Substitutions in a nanobody against the UPF0145 protein DI628_01160

The target is DI628_01160, a UPF0145 family protein from Pseudomonadota, and the sequence used may be one domain of it. The binder is a 126-residue nanobody.

Target sequence: MLMITTNSVEGYRIRKYGPLVASEVVMGTNLFRDFFAKVRDVVGGRSGAFQEALKDARELVLQEMQEQAVAEGCNAVIGIDLDYGEISGGDKTMLLVAAQGTAVFIEPM

Starting nanobody: QVQLVESGGGLVQAGGSLRLSCAASGNISILYKMGWYRQTPGSQRELVATIGIDRRIGAGNTNYVDSVKGRFTISGDNAKNTVYLQMSSLKPEDTAVYYCNLENGIYRPGEDYDYWGQGTQVTVSS

Here is the predicted structure of the unmutated complex.
Amino acid sequence: MLMITTNSVEGYRIRKYGPLVASEVVMGTNLFRDFFAKVRDVVGGRSGAFQEALKDARELVLQEMQEQAVAEGCNAVIGIDLDYGEISGGDKTMLLVAAQGTAVFIEPM
Amino acid sequence: QVQLVESGGGLVQAGGSLRLSCAASGNISILYKMGWYRQTPGSQRELVATIGIDRRIGAGNTNYVDSVKGRFTISGDNAKNTVYLQMSSLKPEDTAVYYCNLENGIYRPGEDYDYWGQGTQVTVSS
Repeated sequence: MLMITTNSVEGYRIRKYGPLVASEVVMGTNLFRDFFAKVRDVVGGRSGAFQEALKDARELVLQEMQEQAVAEGCNAVIGIDLDYGEISGGDKTMLLVAAQGTAVFIEPM
Repeated sequence: QVQLVESGGGLVQAGGSLRLSCAASGNISILYKMGWYRQTPGSQRELVATIGIDRRIGAGNTNYVDSVKGRFTISGDNAKNTVYLQMSSLKPEDTAVYYCNLENGIYRPGEDYDYWGQGTQVTVSS
């Protein structure tokens, strides 16, 4: 399914506007400290584990948005916005990864 | 919905050794933490050991309660989503039900991220 940040697709028209679709996940950042400390000891630098976890979180939110769009009879999601938020409480920090967009049905002009 | 299955408990003489296993299945995130806790009747469940895990590259940092340092070793198996607690130089005060714990590092809001096994009995006789 086409998932894009722009409000239109060149060469296509919007035949149907579906609803807002949205999703969010939480990443517990304390676990990264347990992992990052060991990898830094071995390689003496930053690891890709945090970046891959962000990618996995982003893919999860986009996949759920796609499922919502399919359930509404749509074939694309446009105007996607990704948001990252930090939530702190006590000795625990969490990262919220959220996205929203508009489900649409597009067809060639 | 993660399931944890402990094994390896039993009766052992003081000074002996046991190896506990905890196999995890279900929706486990790419980064997660596993651990062992223990409980005696009438007491609160207490931490024994924890290990951070990345499913792609393996085990991260370990942490132990002071009373088991040098005697217990926690380790993980990337391929099996399994952690082990190697217990050596066992003492009667180590007698308890040992519980496996898993905490997911990535989860949906409102979804459970913290899971417990049913426990396995370890009894250390004098």

The site spans the target's strand residues S23 to G28, a helical stretch rich in phenylalanine from L31 to F36, and a largely acidic helical surface from E52 to E64, along with I87, K92 and M94. Numbering is sequential along each chain and follows no antibody scheme. Every structure and effect here comes from comparing computed models, and none is measured. The starting design has no reliably predicted position on the target.

1. Following D54M in CDR2 with E103Y and P109K in CDR3, the predicted complex is about as stable as with the starting design. Two acids go and a base arrives, but neither design docks convincingly, so there are no contacts to compare. The start remains the best design so far.

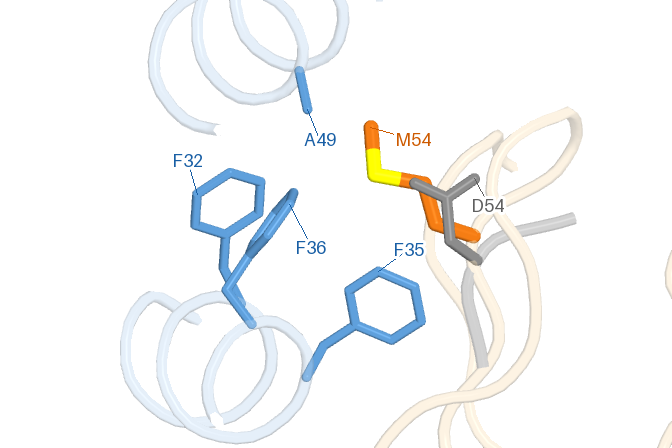
D54M near target F32, F35 and F36, with the old side chain gray, the new one orange and the target's residues blue. Throughout, dashed lines are the polar contacts of just the one model drawn; only those that persist from model to model count as bonds in the text.

2. What I30F in CDR1 and Y107L in CDR3 do to predicted binding is weaken it. One adds an aromatic ring and the other removes one. The nanobody's placement stays uncertain, which leaves the loss unexplained.

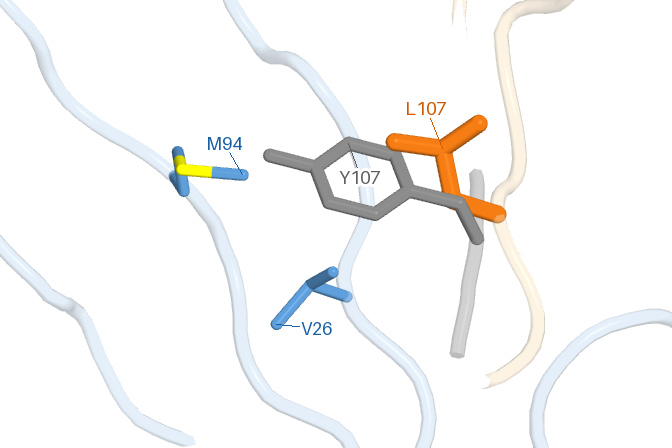
Y107L near target V26 and M94.

3. Predicted binding strength for the G52N, R56N and Y107I variant seems lower than for the start. CDR2 gives up a flexible glycine and a positive charge, and CDR3 a ring, but no dependable binding mode shows which matters.

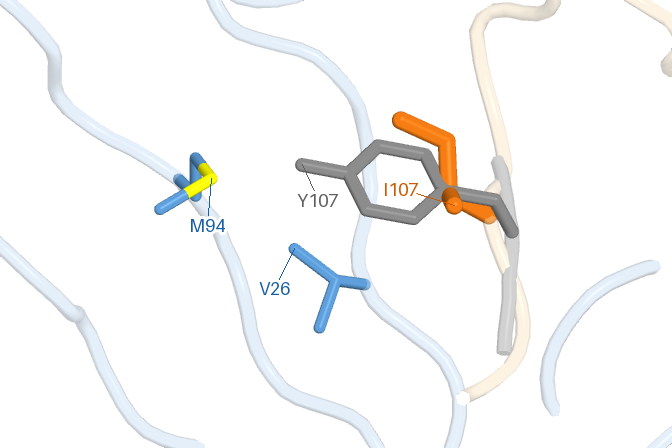
Y107I near target V26 and M94.

4. With G105L, I106D and R108W, all in CDR3, predicted binding moves downward. The loop gains two hydrophobic side chains and trades a third for an acid. Again the model cannot place it, and no single substitution can be blamed.

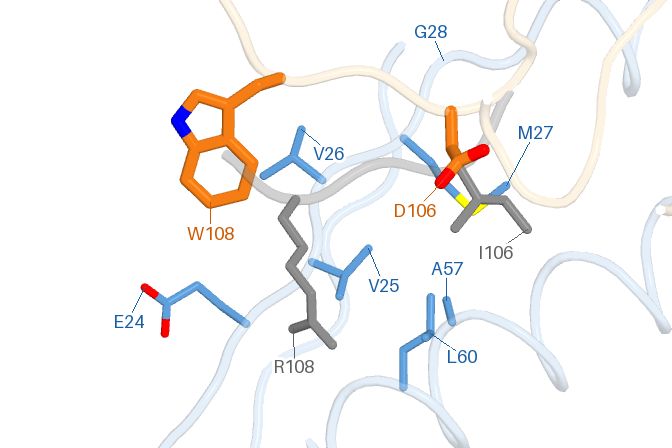
I106D and R108W near target E24 to G28, A57 and L60.

5. Following L31W in CDR1 and I106W in CDR3, the modelled complex is about equally stable. Contacts do emerge: binder W31 lies against target M27, L31, F32 and F36, while W106 covers a patch including V25, M27 and A57 and hydrogen-bonds to the A53 backbone. Large rings plausibly suit this nonpolar surface, but they bring no clear gain and are not kept.

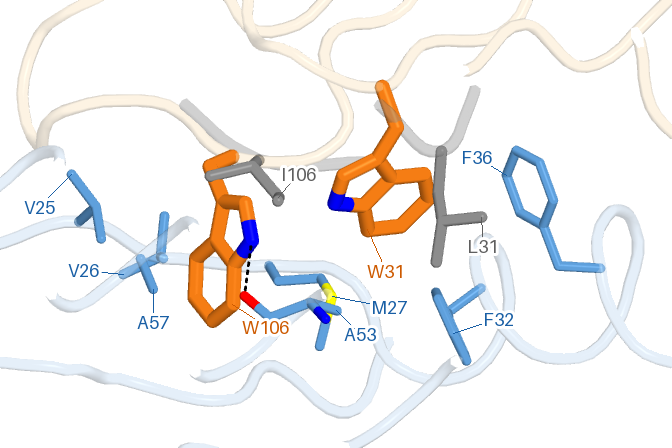
I106W and L31W near target V25 to M27, F32, F36, A53 and A57.

6. L31M and Y32G in CDR1, with Y113R in CDR3, weaken predicted binding relative to the start. Two tyrosines are lost, but without a trustworthy docked structure the cause stays open.

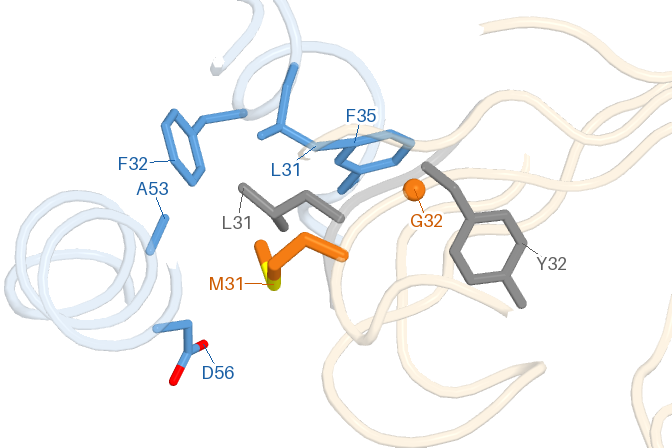
L31M and Y32G near target L31, F32, F35, A53 and D56.

7. Binding for the T50A and R56K variant, both in CDR2, is predicted to be stronger than for the start. The nanobody now settles on the target, with A50 against target F35 and K56 in a salt bridge with target E52. A small nonpolar residue may leave room for the phenylalanine ring, though neither substitution is tested alone. This becomes the best design so far.

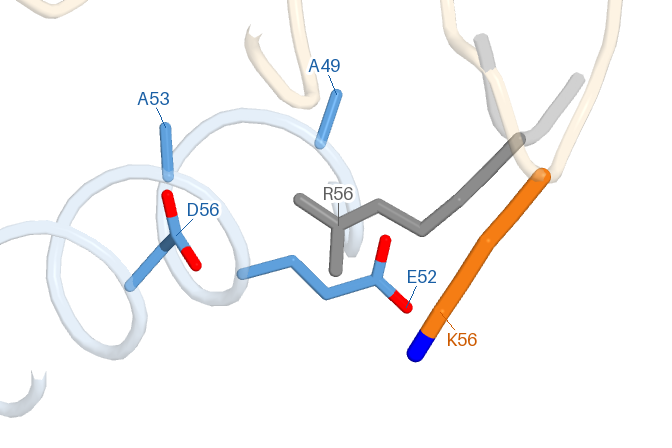
R56K near target A49, E52, A53 and D56.

8. For K56R, R108F and P109Y, the direction of predicted binding is upward. Restoring arginine at binder position 56 moves its salt bridge from target E52 to D56. R108 had paired with target E64 and hydrogen-bonded to S23 and the L60 backbone; F108 instead rests on V25, L60 and E64. P109 touched target E24 and V25, whereas Y109 touches E24 and V26 and bonds backbone to backbone with E24, as proline, lacking an amide hydrogen, cannot do as a donor. Better packing and strand pairing may outweigh the lost polar bonds and I106's lost contact with target V25. All three substitutions are carried forward.

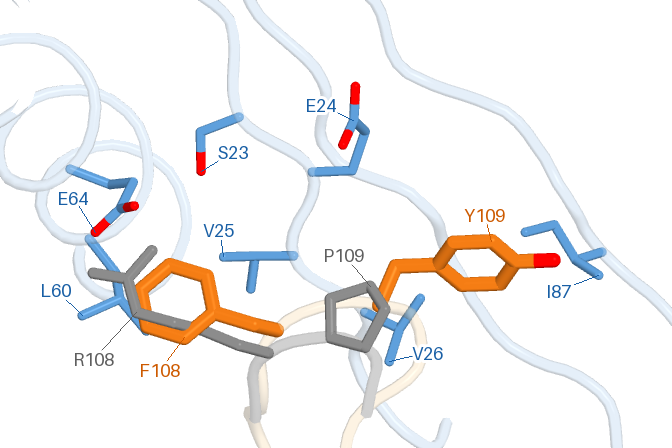
R108F and P109Y near target S23 to V26, L60, E64 and I87.

9. Following L31E, E103R and Y113A, the predicted complex is far less stable, and its binding mode is no longer defined. Binder L31 had touched target F32, F36 and A53, while E103 paired with target K92 and Y113 lay against it. The likely trouble is an acid near the acidic helix, a base facing K92, or the missing ring.

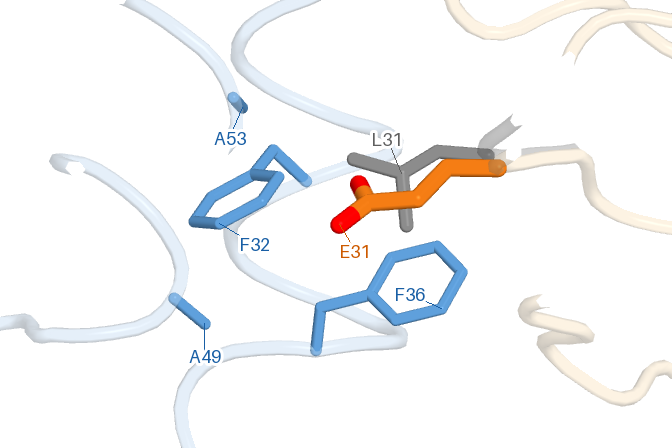
L31E near target F32, F36, A49 and A53, with the variant laid onto the earlier design's pose.

10. G52R and I57Y in CDR2 greatly weaken predicted binding. G52 only grazed target F35 and F36; R52 reaches a salt bridge with D34. Y57 just brushes target E52, where I57 had no steady partner. Binder A50, N61 and N63 all lose their hold on F35, suggesting that the added bulk pushes this face away.

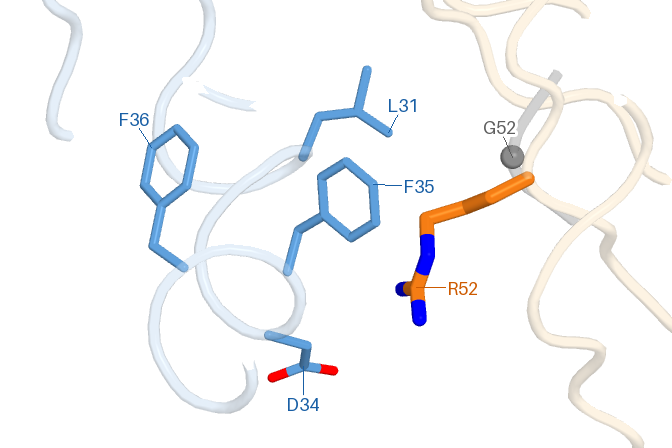
G52R near target L31, D34, F35 and F36.

11. Predicted binding for the G105L, F108Y and Y109P variant seems level with the best design so far. L105 keeps glycine's backbone bond to target G28 and adds packing against M27, L31, F32 and F36. Y108 still touches target V25 and E64 but swaps packing on L60 for a bond to its backbone, and P109 loses the backbone bond to E24. Gains and losses may cancel, and the variant is set aside.

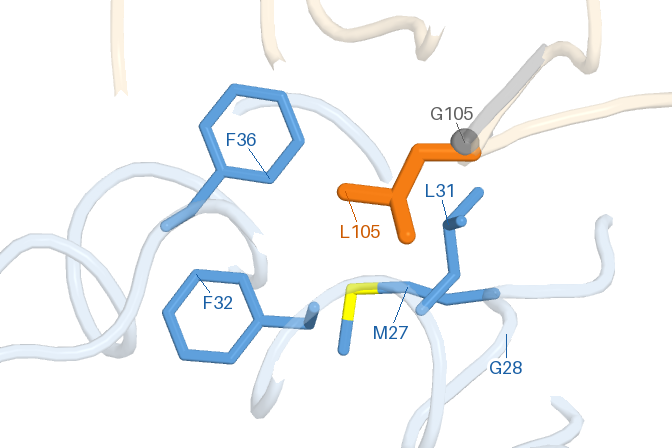
G105L near target M27, G28, L31, F32 and F36.

12. With I106H and F108S, predicted binding falls steeply. I106 sat on target A53 and A57, while H106 meets M27, D56 and A57. S108 hydrogen-bonds to target E64 but gives up the ring's packing on V25 and L60. These more polar residues probably cover the hydrophobic surface poorly, despite a new bond from binder Y113 to target K92.

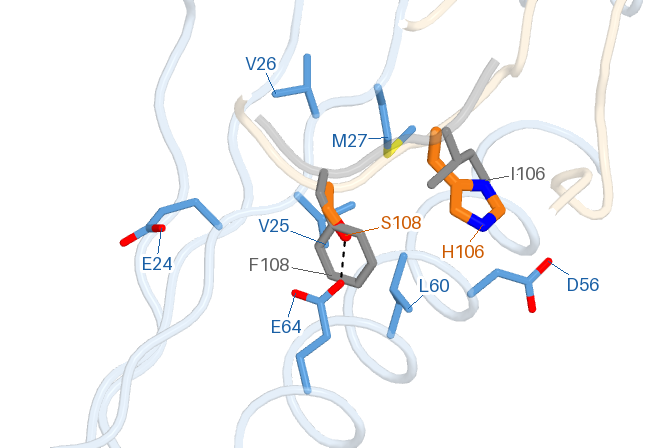
I106H and F108S near target E24 to M27, D56, L60 and E64.

13. Following G52V, F108W and Y113E, the modelled complex is much less stable. V52 presses on target F32, F35 and F36, which glycine left nearly untouched. W108 turns from target L60 and E64 toward M27 and A57, and E113 replaces packing on K92 with a salt bridge. The whole nanobody shifts and CDR1 changes partners, suggesting that the larger residues at 52 or 108 do not fit the earlier arrangement.

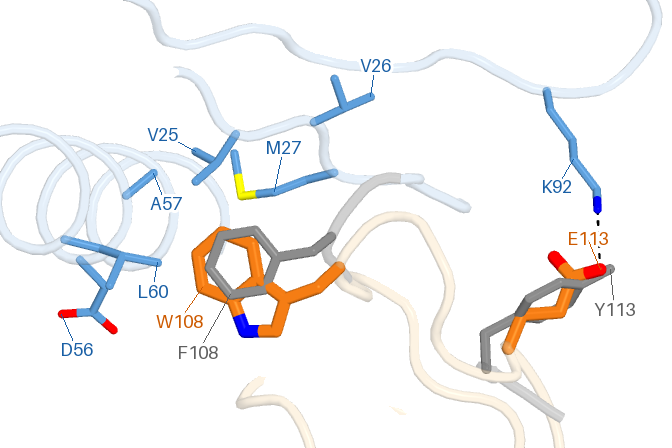
F108W and Y113E near target V25 to M27, D56, A57, L60 and K92, with the old binder laid onto the new pose.

14. L31V and Y109R leave predicted binding about as it is. V31 keeps target F32 and F36 but loses A53. R109 preserves tyrosine's backbone bond and packing at target E24 and V26 and adds a salt bridge to E24. A long side chain seems able to stand in for the ring, but neither substitution is kept.

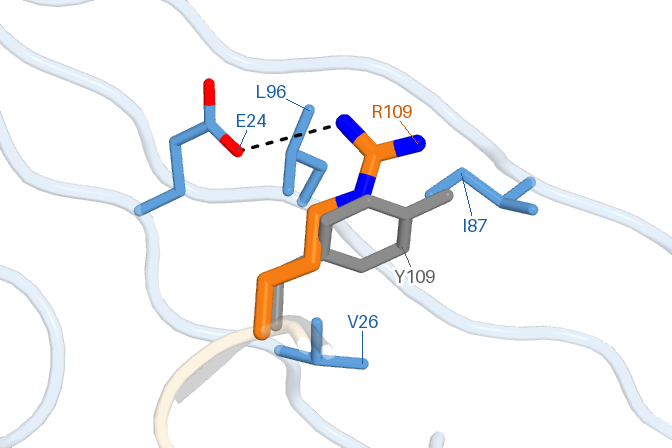
Y109R near target E24, V26, I87 and L96.

15. Predicted binding for the L31P, R56K and Y109S variant is far lower than for the best design so far. P31 keeps the same partners as valine did, and K56 pairs with target E52 instead of D56. S109 retains the backbone bond to target E24 but no longer reaches V26. That loss may contribute, as may proline constraining CDR1, where I30 loses contact with target D56.

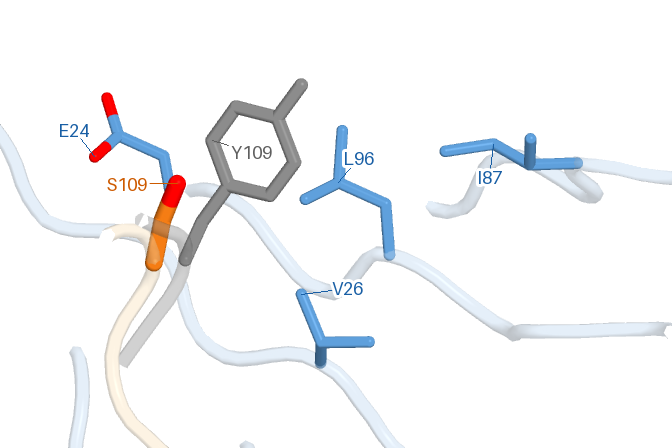
Y109S near target E24, V26, I87 and L96.

16. With L31K, G105L and D114N, predicted binding rises sharply. K31 gives up leucine's contacts with target F32 and A53, keeps F36, and forms salt bridges with E52 and D56. L105 fills the space beside target M27, L31, F32 and F36 while holding the backbone bond to G28, and I106 gains V25 and D56. Position 114 has no steady contact before or after. Leucine may take over the hydrophobic packing while lysine serves the acids, though their shares cannot be separated. This becomes the best design so far.

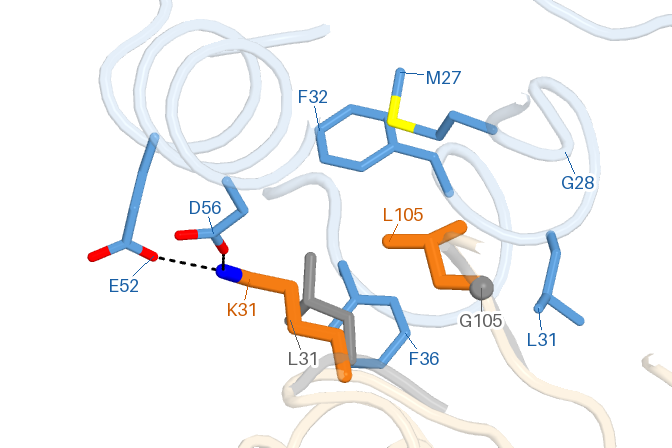
G105L and L31K near target M27, G28, L31, F32, F36, E52 and D56.

17. Following Y107I and F108Q, the predicted complex is less stable. I107 keeps tyrosine's backbone bond and packing at target V26, but Q108 touches only E64, abandoning V25 and L60. That lost packing is the likelier cause, and the variant is dropped.

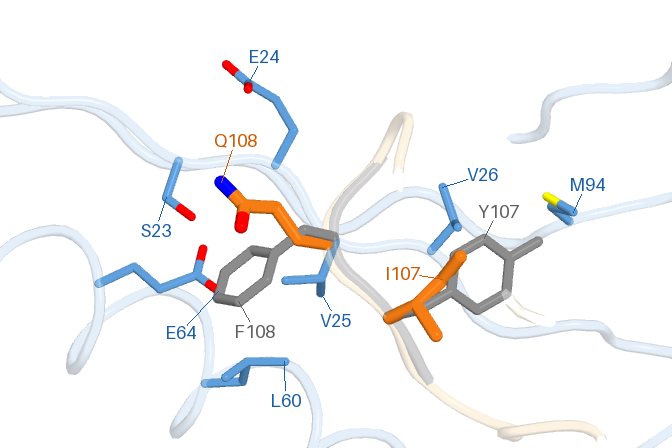
F108Q and Y107I near target S23 to V26, L60, E64 and M94.

The best design overall is variant 16, which carries L31K, T50A, G105L, R108F, P109Y and D114N. It has a confidently modelled interface and is predicted to bind far better than the start.

Final nanobody: QVQLVESGGGLVQAGGSLRLSCAASGNISIKYKMGWYRQTPGSQRELVAAIGIDRRIGAGNTNYVDSVKGRFTISGDNAKNTVYLQMSSLKPEDTAVYYCNLENLIYFYGEDYNYWGQGTQVTVSS

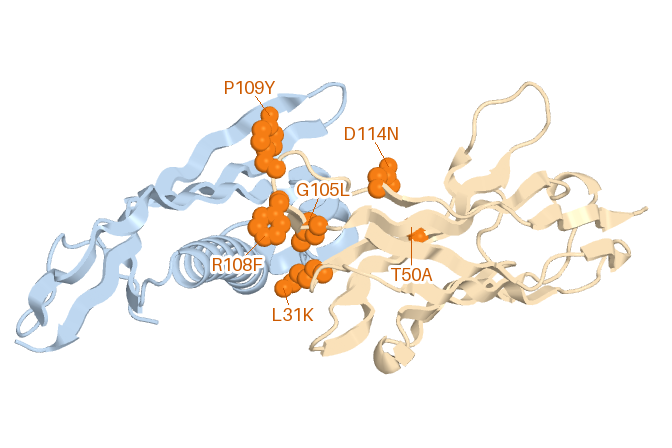
The whole final complex, with the target pale blue, the binder pale orange and the side chains that differ from the start as orange spheres.

The predictions favor a CDR3 that runs along the target's strand, with binder positions 105, 107 and 109 bonding backbone to backbone with target G28, V26 and E24. They favor hydrophobic side chains along it: leucine at 105 against target M27, L31, F32 and F36, isoleucine at 106 over V25 and A57, and a phenylalanine-sized ring at 108 on V25 and L60. At 109, tyrosine or arginine reaches target V26.

Around this core, the models favor bases at binder positions 31 and 56 facing target E52 and D56, with E103 and Y113 beside target K92. Small residues at binder 50 and 52 appear to let target F35 settle against A50 and the framework asparagines N61 and N63.

Most substitutions come in groups, so the cautions are inferences. The predictions disfavor bulk at binder position 52, an acid or proline at 31, a base at 103, polar residues at 106, and serine, glutamine or tryptophan at 108. A new salt bridge is not expected to help when it comes at the cost of the surrounding fit.